Refining a minibinder against Vibrio flavodoxin

The target is flavodoxin from Vibrio: MSITSLPISDIKNQWLFQHVDVKFPTKESLVGKALYQARLSQAEYRNWSEHKANPVEIFAPDDVYLVDFHRLTVMFSLLQSSWWSDEKEKANVLEFFTQIILSDPCELYVGFIGGKPISAAIVTRSDDTLLVSDFACDHDLISQLNHSIETVRDSFIVDLIERKATTDSADISVYIELM

The starting minibinder is: NLIEKLLDPENFKKMMNEIENMSDEDQEEALEELYDGFLDYLDEVEEKINSGDYSKEELEELKDKLKRIDPKIIKIGIKIELLKKKIEKKKKAQ

Structure prediction before any mutation:
Amino acid sequence: MSITSLPISDIKNQWLFQHVDVKFPTKESLVGKALYQARLSQAEYRNWSEHKANPVEIFAPDDVYLVDFHRLTVMFSLLQSSWWSDEKEKANVLEFFTQIILSDPCELYVGFIGGKPISAAIVTRSDDTLLVSDFACDHDLISQLNHSIETVRDSFIVDLIERKATTDSADISVYIELM
Amino acid sequence: NLIEKLLDPENFKKMMNEIENMSDEDQEEALEELYDGFLDYLDEVEEKINSGDYSKEELEELKDKLKRIDPKIIKIGIKIELLKKKIEKKKKAQ
């Protein structure tokens, strides 16, 4: 089932936008927010159990990191900017994502292959619902793998869900965001 | 303290412009030093906040200072990563 509006996605978006809905935002971060919102309008949401994933074992246990310090935030933001090809748009989107202050209920993750950051996503938790959203990747590095971007995405999502499952005892409804 | 002066946006902009006039390799080295300097200053400010030695008003000023430090660390880090990619491409082209 594909969904264009989902309560947990509203939680993630409100969390993200509140970082620039402040008294003195940078002009660039507001332009970056508008660019992000335009892309977000194309998002579809799917229950993970209904998604026909074909993941492969790409990420070792030590290759996926919760973003908890500045260097990983830099890598996360650069990966997110890869969706925009125009250099001015990239710069404004970077300004938007670098306004994030790490806090609940959203966690940022970066995946590595060969010591290089290749994938990023946001994991949001609300009650018994989990959302994996904002998948981004290094397209050049993925082109060097023998796997599609969709296979890398699904493999990353599987790793993230498994990490969250080991910390929770209750049944959790998992949704994913697809662009 | 040099890092404290760079919290002023005009001073920061001037410093970043001066670095941009350097060779790619010298820029990367200068940016790494600046990055580490901002991290050291961040640690210093966090120690003051956690010390319990300051009034409510002084704590708010220190917390405001953190909000000004963080974005500069991130901005410098982005420039470092982009510059490393540029330098790596030049080495492969040779």

All structures and outcomes here come from a model's predictions rather than measurements, so real binding may differ.

The starting design is the first reference. What do L39→S in its third helix and I74→Q and I78→M in its fourth do together? Prediction: a large loss. The binder can no longer be placed reliably. Its I74 lay against target H70, T73, V74 and T98, its I78 against target V74 and L94, and its L39 grazed H70. Polar glutamine may suit this partly hydrophobic patch poorly, but the three effects cannot be separated.

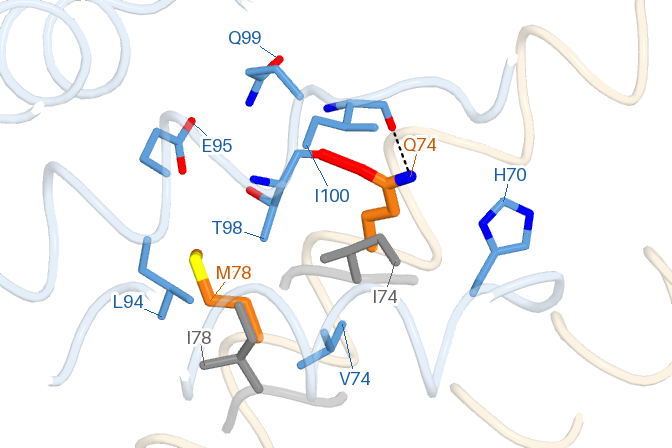
I74→Q and I78→M near target H70, V74, L94 and T98, with old side chains gray, new ones orange and target residues blue. Each close-up shows one of several predicted models, with close polar atoms joined by dashes; the description keeps to bonds found in a majority of the models.

How do I74→W, G77→M and I78→K, all in the fourth helix, fare? Prediction: they come out far behind, with no dependable docking. Binder G77 only brushed target V74. Added bulk at 74 and 77 could crowd the interface, and lysine would bring a charge to the target's hydrophobic V74 and L94.

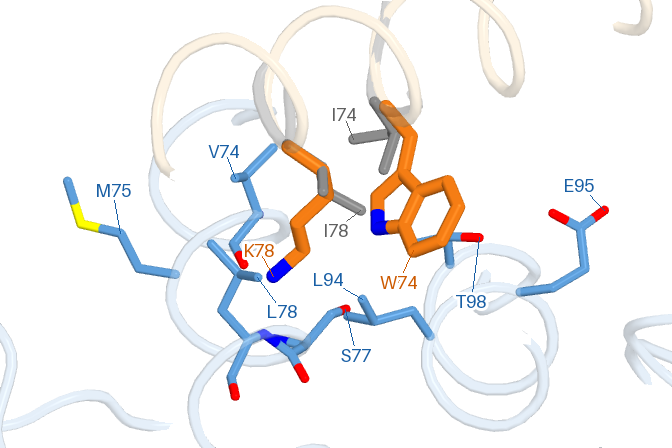
I74→W and I78→K, overlaid on the reference pose, near target V74, L78 and L94.

What about I78→V alone? Prediction: harmless, but no improvement. Valine is also branched and hydrophobic, and it still reaches target V74 and L94 despite being a carbon smaller. The reference stays.

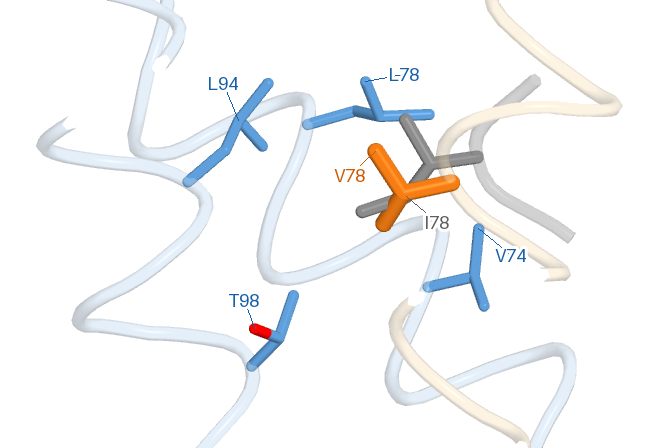
I78→V near target V74, L78, L94 and T98.

What follows from G77→M with I80→W? Prediction: a large loss, leaving the binder's position uncertain. Its G77 and I80 made only glancing contact with target V74 and R71, respectively. A light contact need not mean spare room, and either larger side chain might push the helices apart.

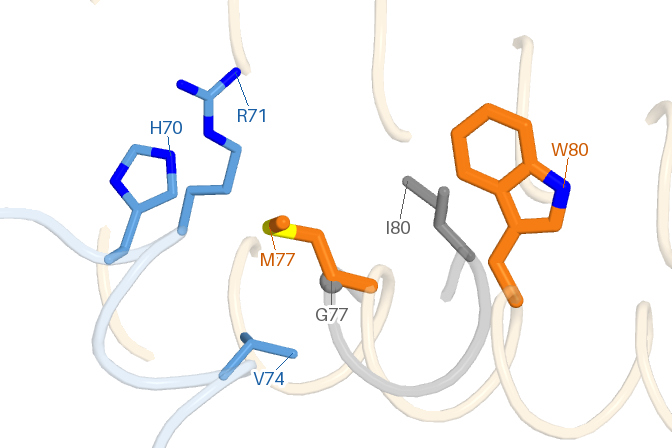
G77→M and I80→W near target H70, R71 and V74.

And G77→A on its own? Prediction: this is very harmful, and no reliable complex forms. Alanine adds just a methyl group and usually favors a helix, so glycine probably matters because it lets the binder approach target V74 closely. That would also fit both rounds with methionine here.

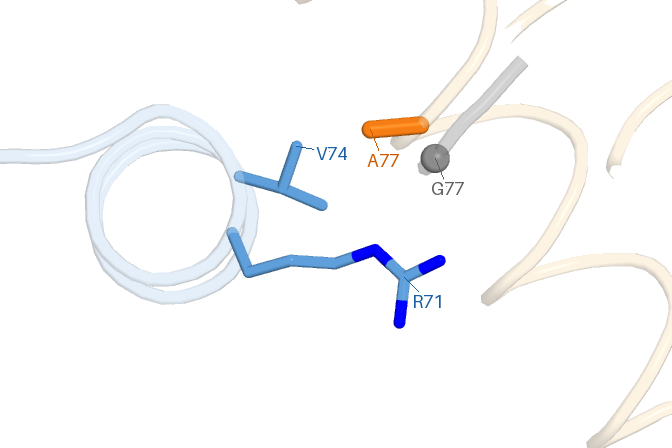
G77→A near target R71 and V74.

How does the binder respond to Y35→F in the third helix and I74→Y in the fourth? Prediction: a large gain. Binder Y35 only skimmed target H70 and R71, whereas phenylalanine, lacking the hydroxyl, rests against R71. Binder Y74 meets the same target residues as isoleucine did, H70, T73, V74 and T98, perhaps covering them better with its broad ring.

Elsewhere, binder E81 gives up its salt bridge with target R71 and gains contact with M75, while binder I78 leaves target V74. Binder K85 and E88 form salt bridges with target D138 and K116, respectively. Neither substitution can take sole credit, and both enter the new reference.

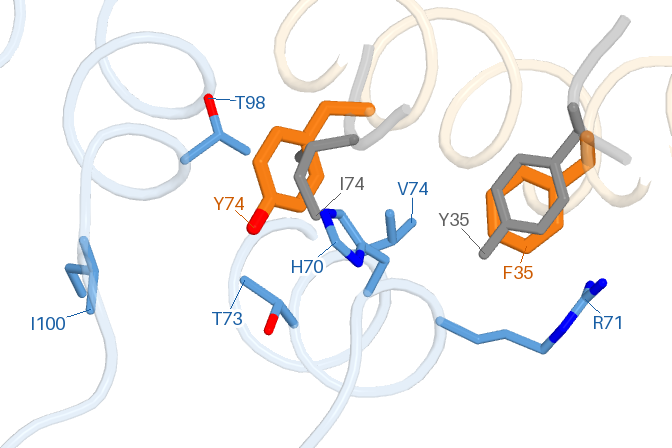
I74→Y and Y35→F near target H70, R71, T73, V74 and T98.

What does E88→W, farther along the fourth helix, do? Prediction: it comes out ahead. Glutamate's salt bridge with target K116 gives way to a large ring lying against target K116, L141 and Q144, which plausibly buries more nonpolar surface. Binder K85 and K89 also gain salt bridges with target D140, and binder K92 is no longer close to the like charge of K116. W88 joins the reference.

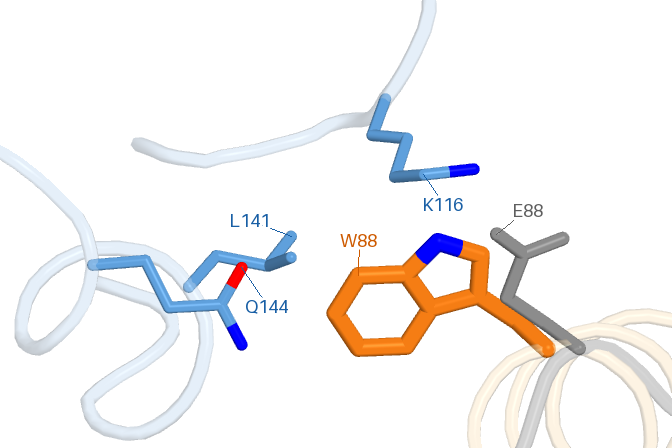
E88→W near target K116, L141 and Q144.

What happens with F35→K, L39→N and I78→V? Prediction: a heavy loss, with no trustworthy placement. In the reference, binder F35 leans on target R71, L39 on target F69 and H70, and I78 on target L94. Valine at 78 was tolerated earlier, so suspicion falls on the other two: lysine could repel R71, and asparagine is a poor substitute for leucine against aromatic rings.

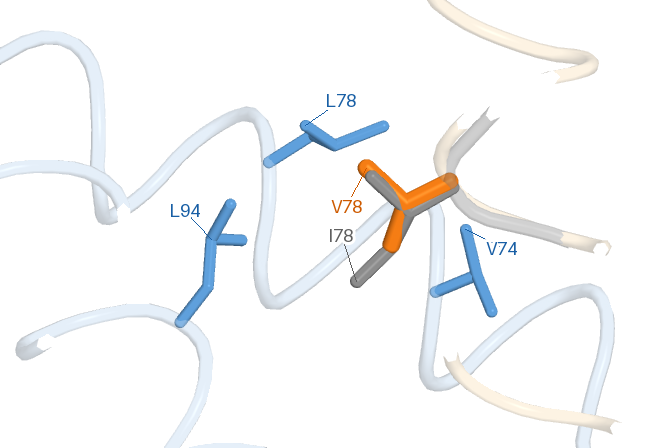
I78→V, overlaid on the reference pose, near target V74, L78 and L94.

How about L42→M in the third helix, with K67→H and K92→I in the fourth? Prediction: the trio is helpful. Binder L42 hardly reached target H70, but the longer, flexible methionine settles against both F69 and H70. Binder 67 has no lasting target contact before or after, and 92 still only grazes target Q144. Binder W88 adds contact with target D140. Methionine is the likeliest contributor, though it is not tested alone, and all three carry forward.

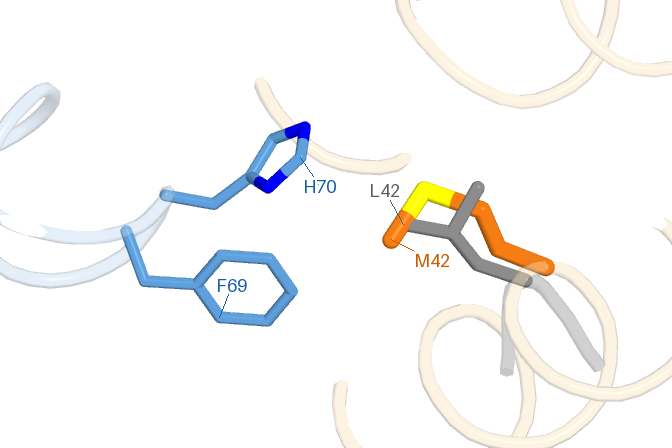
L42→M near target F69 and H70.

What comes of D70→S, K72→G and I78→V, all in the fourth helix? Prediction: they fall far behind, and the docking becomes unreliable. Binder D70 hydrogen-bonded to target H70, which the shorter serine may not reach. Binder K72 had no consistent target contact, but glycine could loosen its helix. Valine also trims the side chain facing target L94, so the cause remains open.

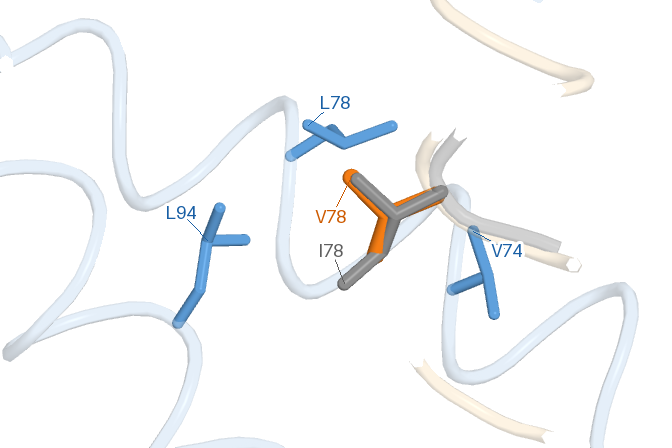
I78→V, superimposed on the reference pose, beside target V74, L78 and L94.

How do P71→A and Y74→V compare with the reference? Prediction: a loss. Binder 71 makes no stable target contact as either residue. At 74, valine keeps target T98 but loses H70, T73 and V74. The salt bridge from binder D36 to target R71 also goes, as does binder L39's contact with H70.

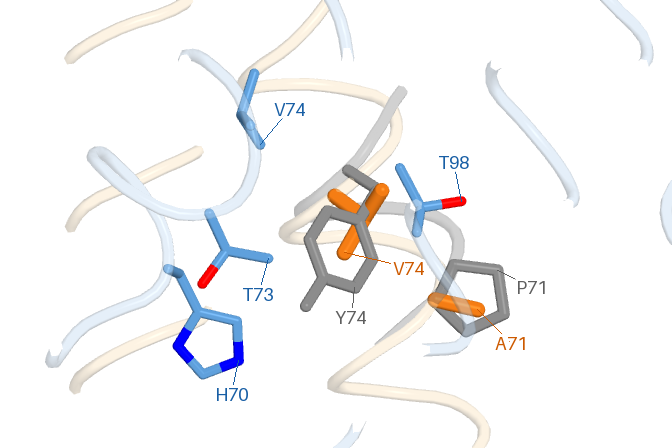
Y74→V and P71→A near target H70, T73, V74 and T98.

What does Y74→V do by itself? Prediction: it is strongly harmful. Again valine retains only target T98, suggesting it is too small to span the surface tyrosine covered. Binder L39 and M42 lose target F69, and binder W88 loses target D140. The contacts do not explain why the loss was milder with P71→A.

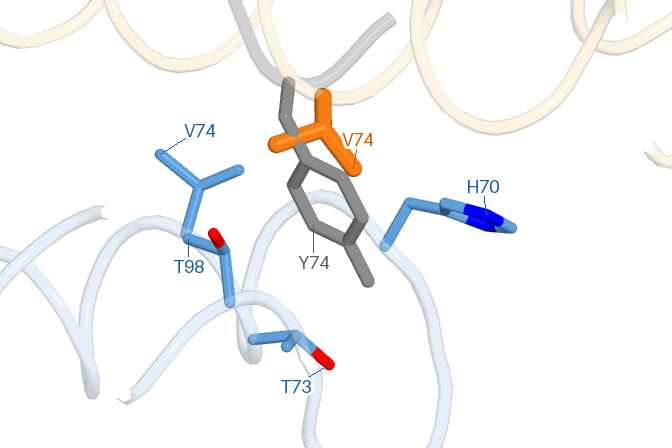
Y74→V near target H70, T73, V74 and T98.

And Y74→V paired with D70→S? Prediction: another large loss. Serine drops the hydrogen bond to target H70, and the binder shifts. Its valine touches target T73, V74 and T98 but misses H70. Binder L39, E81 and K85 lose their links to target F69, M75 and D138, respectively. Since valine alone is already costly, serine's share is unclear.

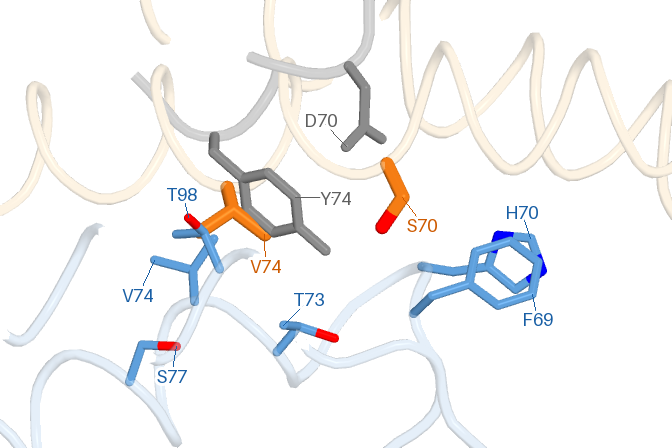
Y74→V and D70→S near target H70, T73, V74 and T98.

What is the effect of P9→Y in the second helix? Prediction: essentially no change. Neither residue keeps in touch with the target, so the new ring apparently has nothing to add. The reference keeps proline.

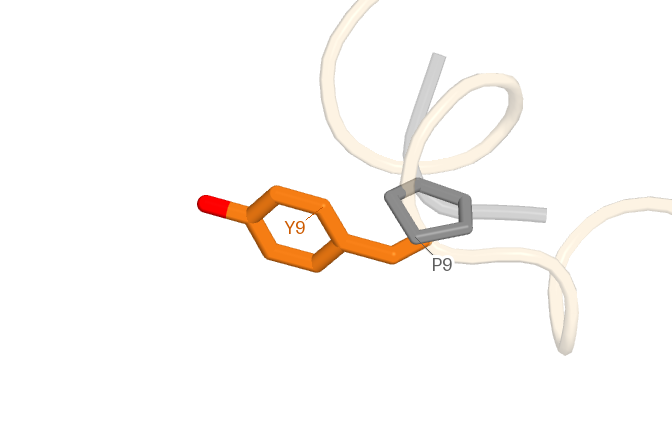
P9→Y, with no target residue near enough to be drawn.

How does E81→L in the fourth helix fare? Prediction: it comes out far behind. Glutamate lay against target M75 and L78, while leucine keeps only L78. The binder shifts, its L39 and M42 leave target F69, and its K84 moves away from the like charge of target R71. Hydrophobic neighbors evidently do not guarantee that leucine fits, and glutamate's reach or charge may help position the helix.

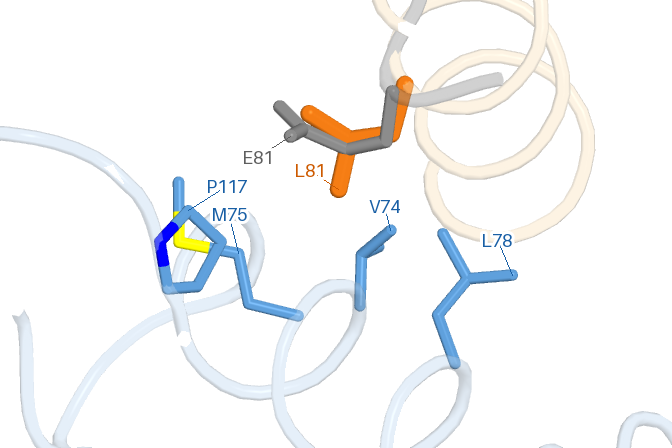
E81→L near target V74, M75, L78 and P117.

The best design, a large predicted gain over the start, carries Y35→F, L42→M, K67→H, I74→Y, E88→W and K92→I: NLIEKLLDPENFKKMMNEIENMSDEDQEEALEELFDGFLDYMDEVEEKINSGDYSKEELEELKDKLHRIDPKIYKIGIKIELLKKKIWKKKIAQ

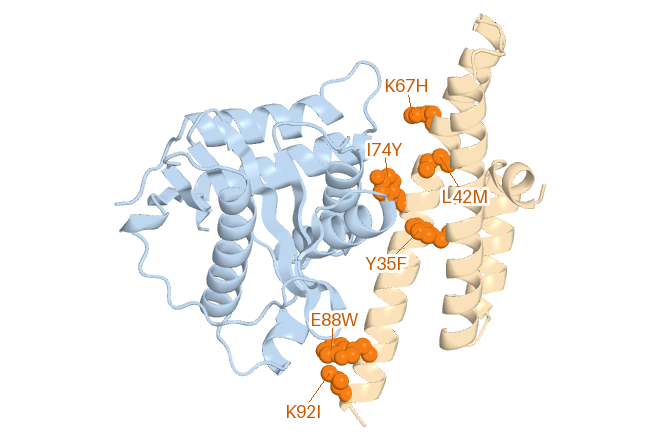
The final complex, with the target pale blue, the binder pale orange and side chains that differ from the start as orange spheres.

The predictions favor a binder whose fourth helix lies close along the target surface from H70 to L78. That means glycine at binder 77, tyrosine at 74 across target H70, T73, V74 and T98, and glutamate at 81 against target M75 and L78. A branched hydrophobic residue suits binder 78, facing target L94. Farther along, tryptophan is favored at binder 88 against target K116, L141 and Q144, with lysines at 85 and 89 meeting the acidic patch of target D138 and D140.

Less directly tested are the supporting contacts: hydrophobic L39 and M42 of the binder against target F69 and H70, binder F35 and the acidic E32 and D36 around target R71, and binder D70's hydrogen bond to target H70. The predictions most clearly disfavor enlarging G77, shrinking Y74 to valine and replacing E81 with leucine. Polar or charged replacements for the hydrophobic contact residues also look risky, though they were tried only in combination.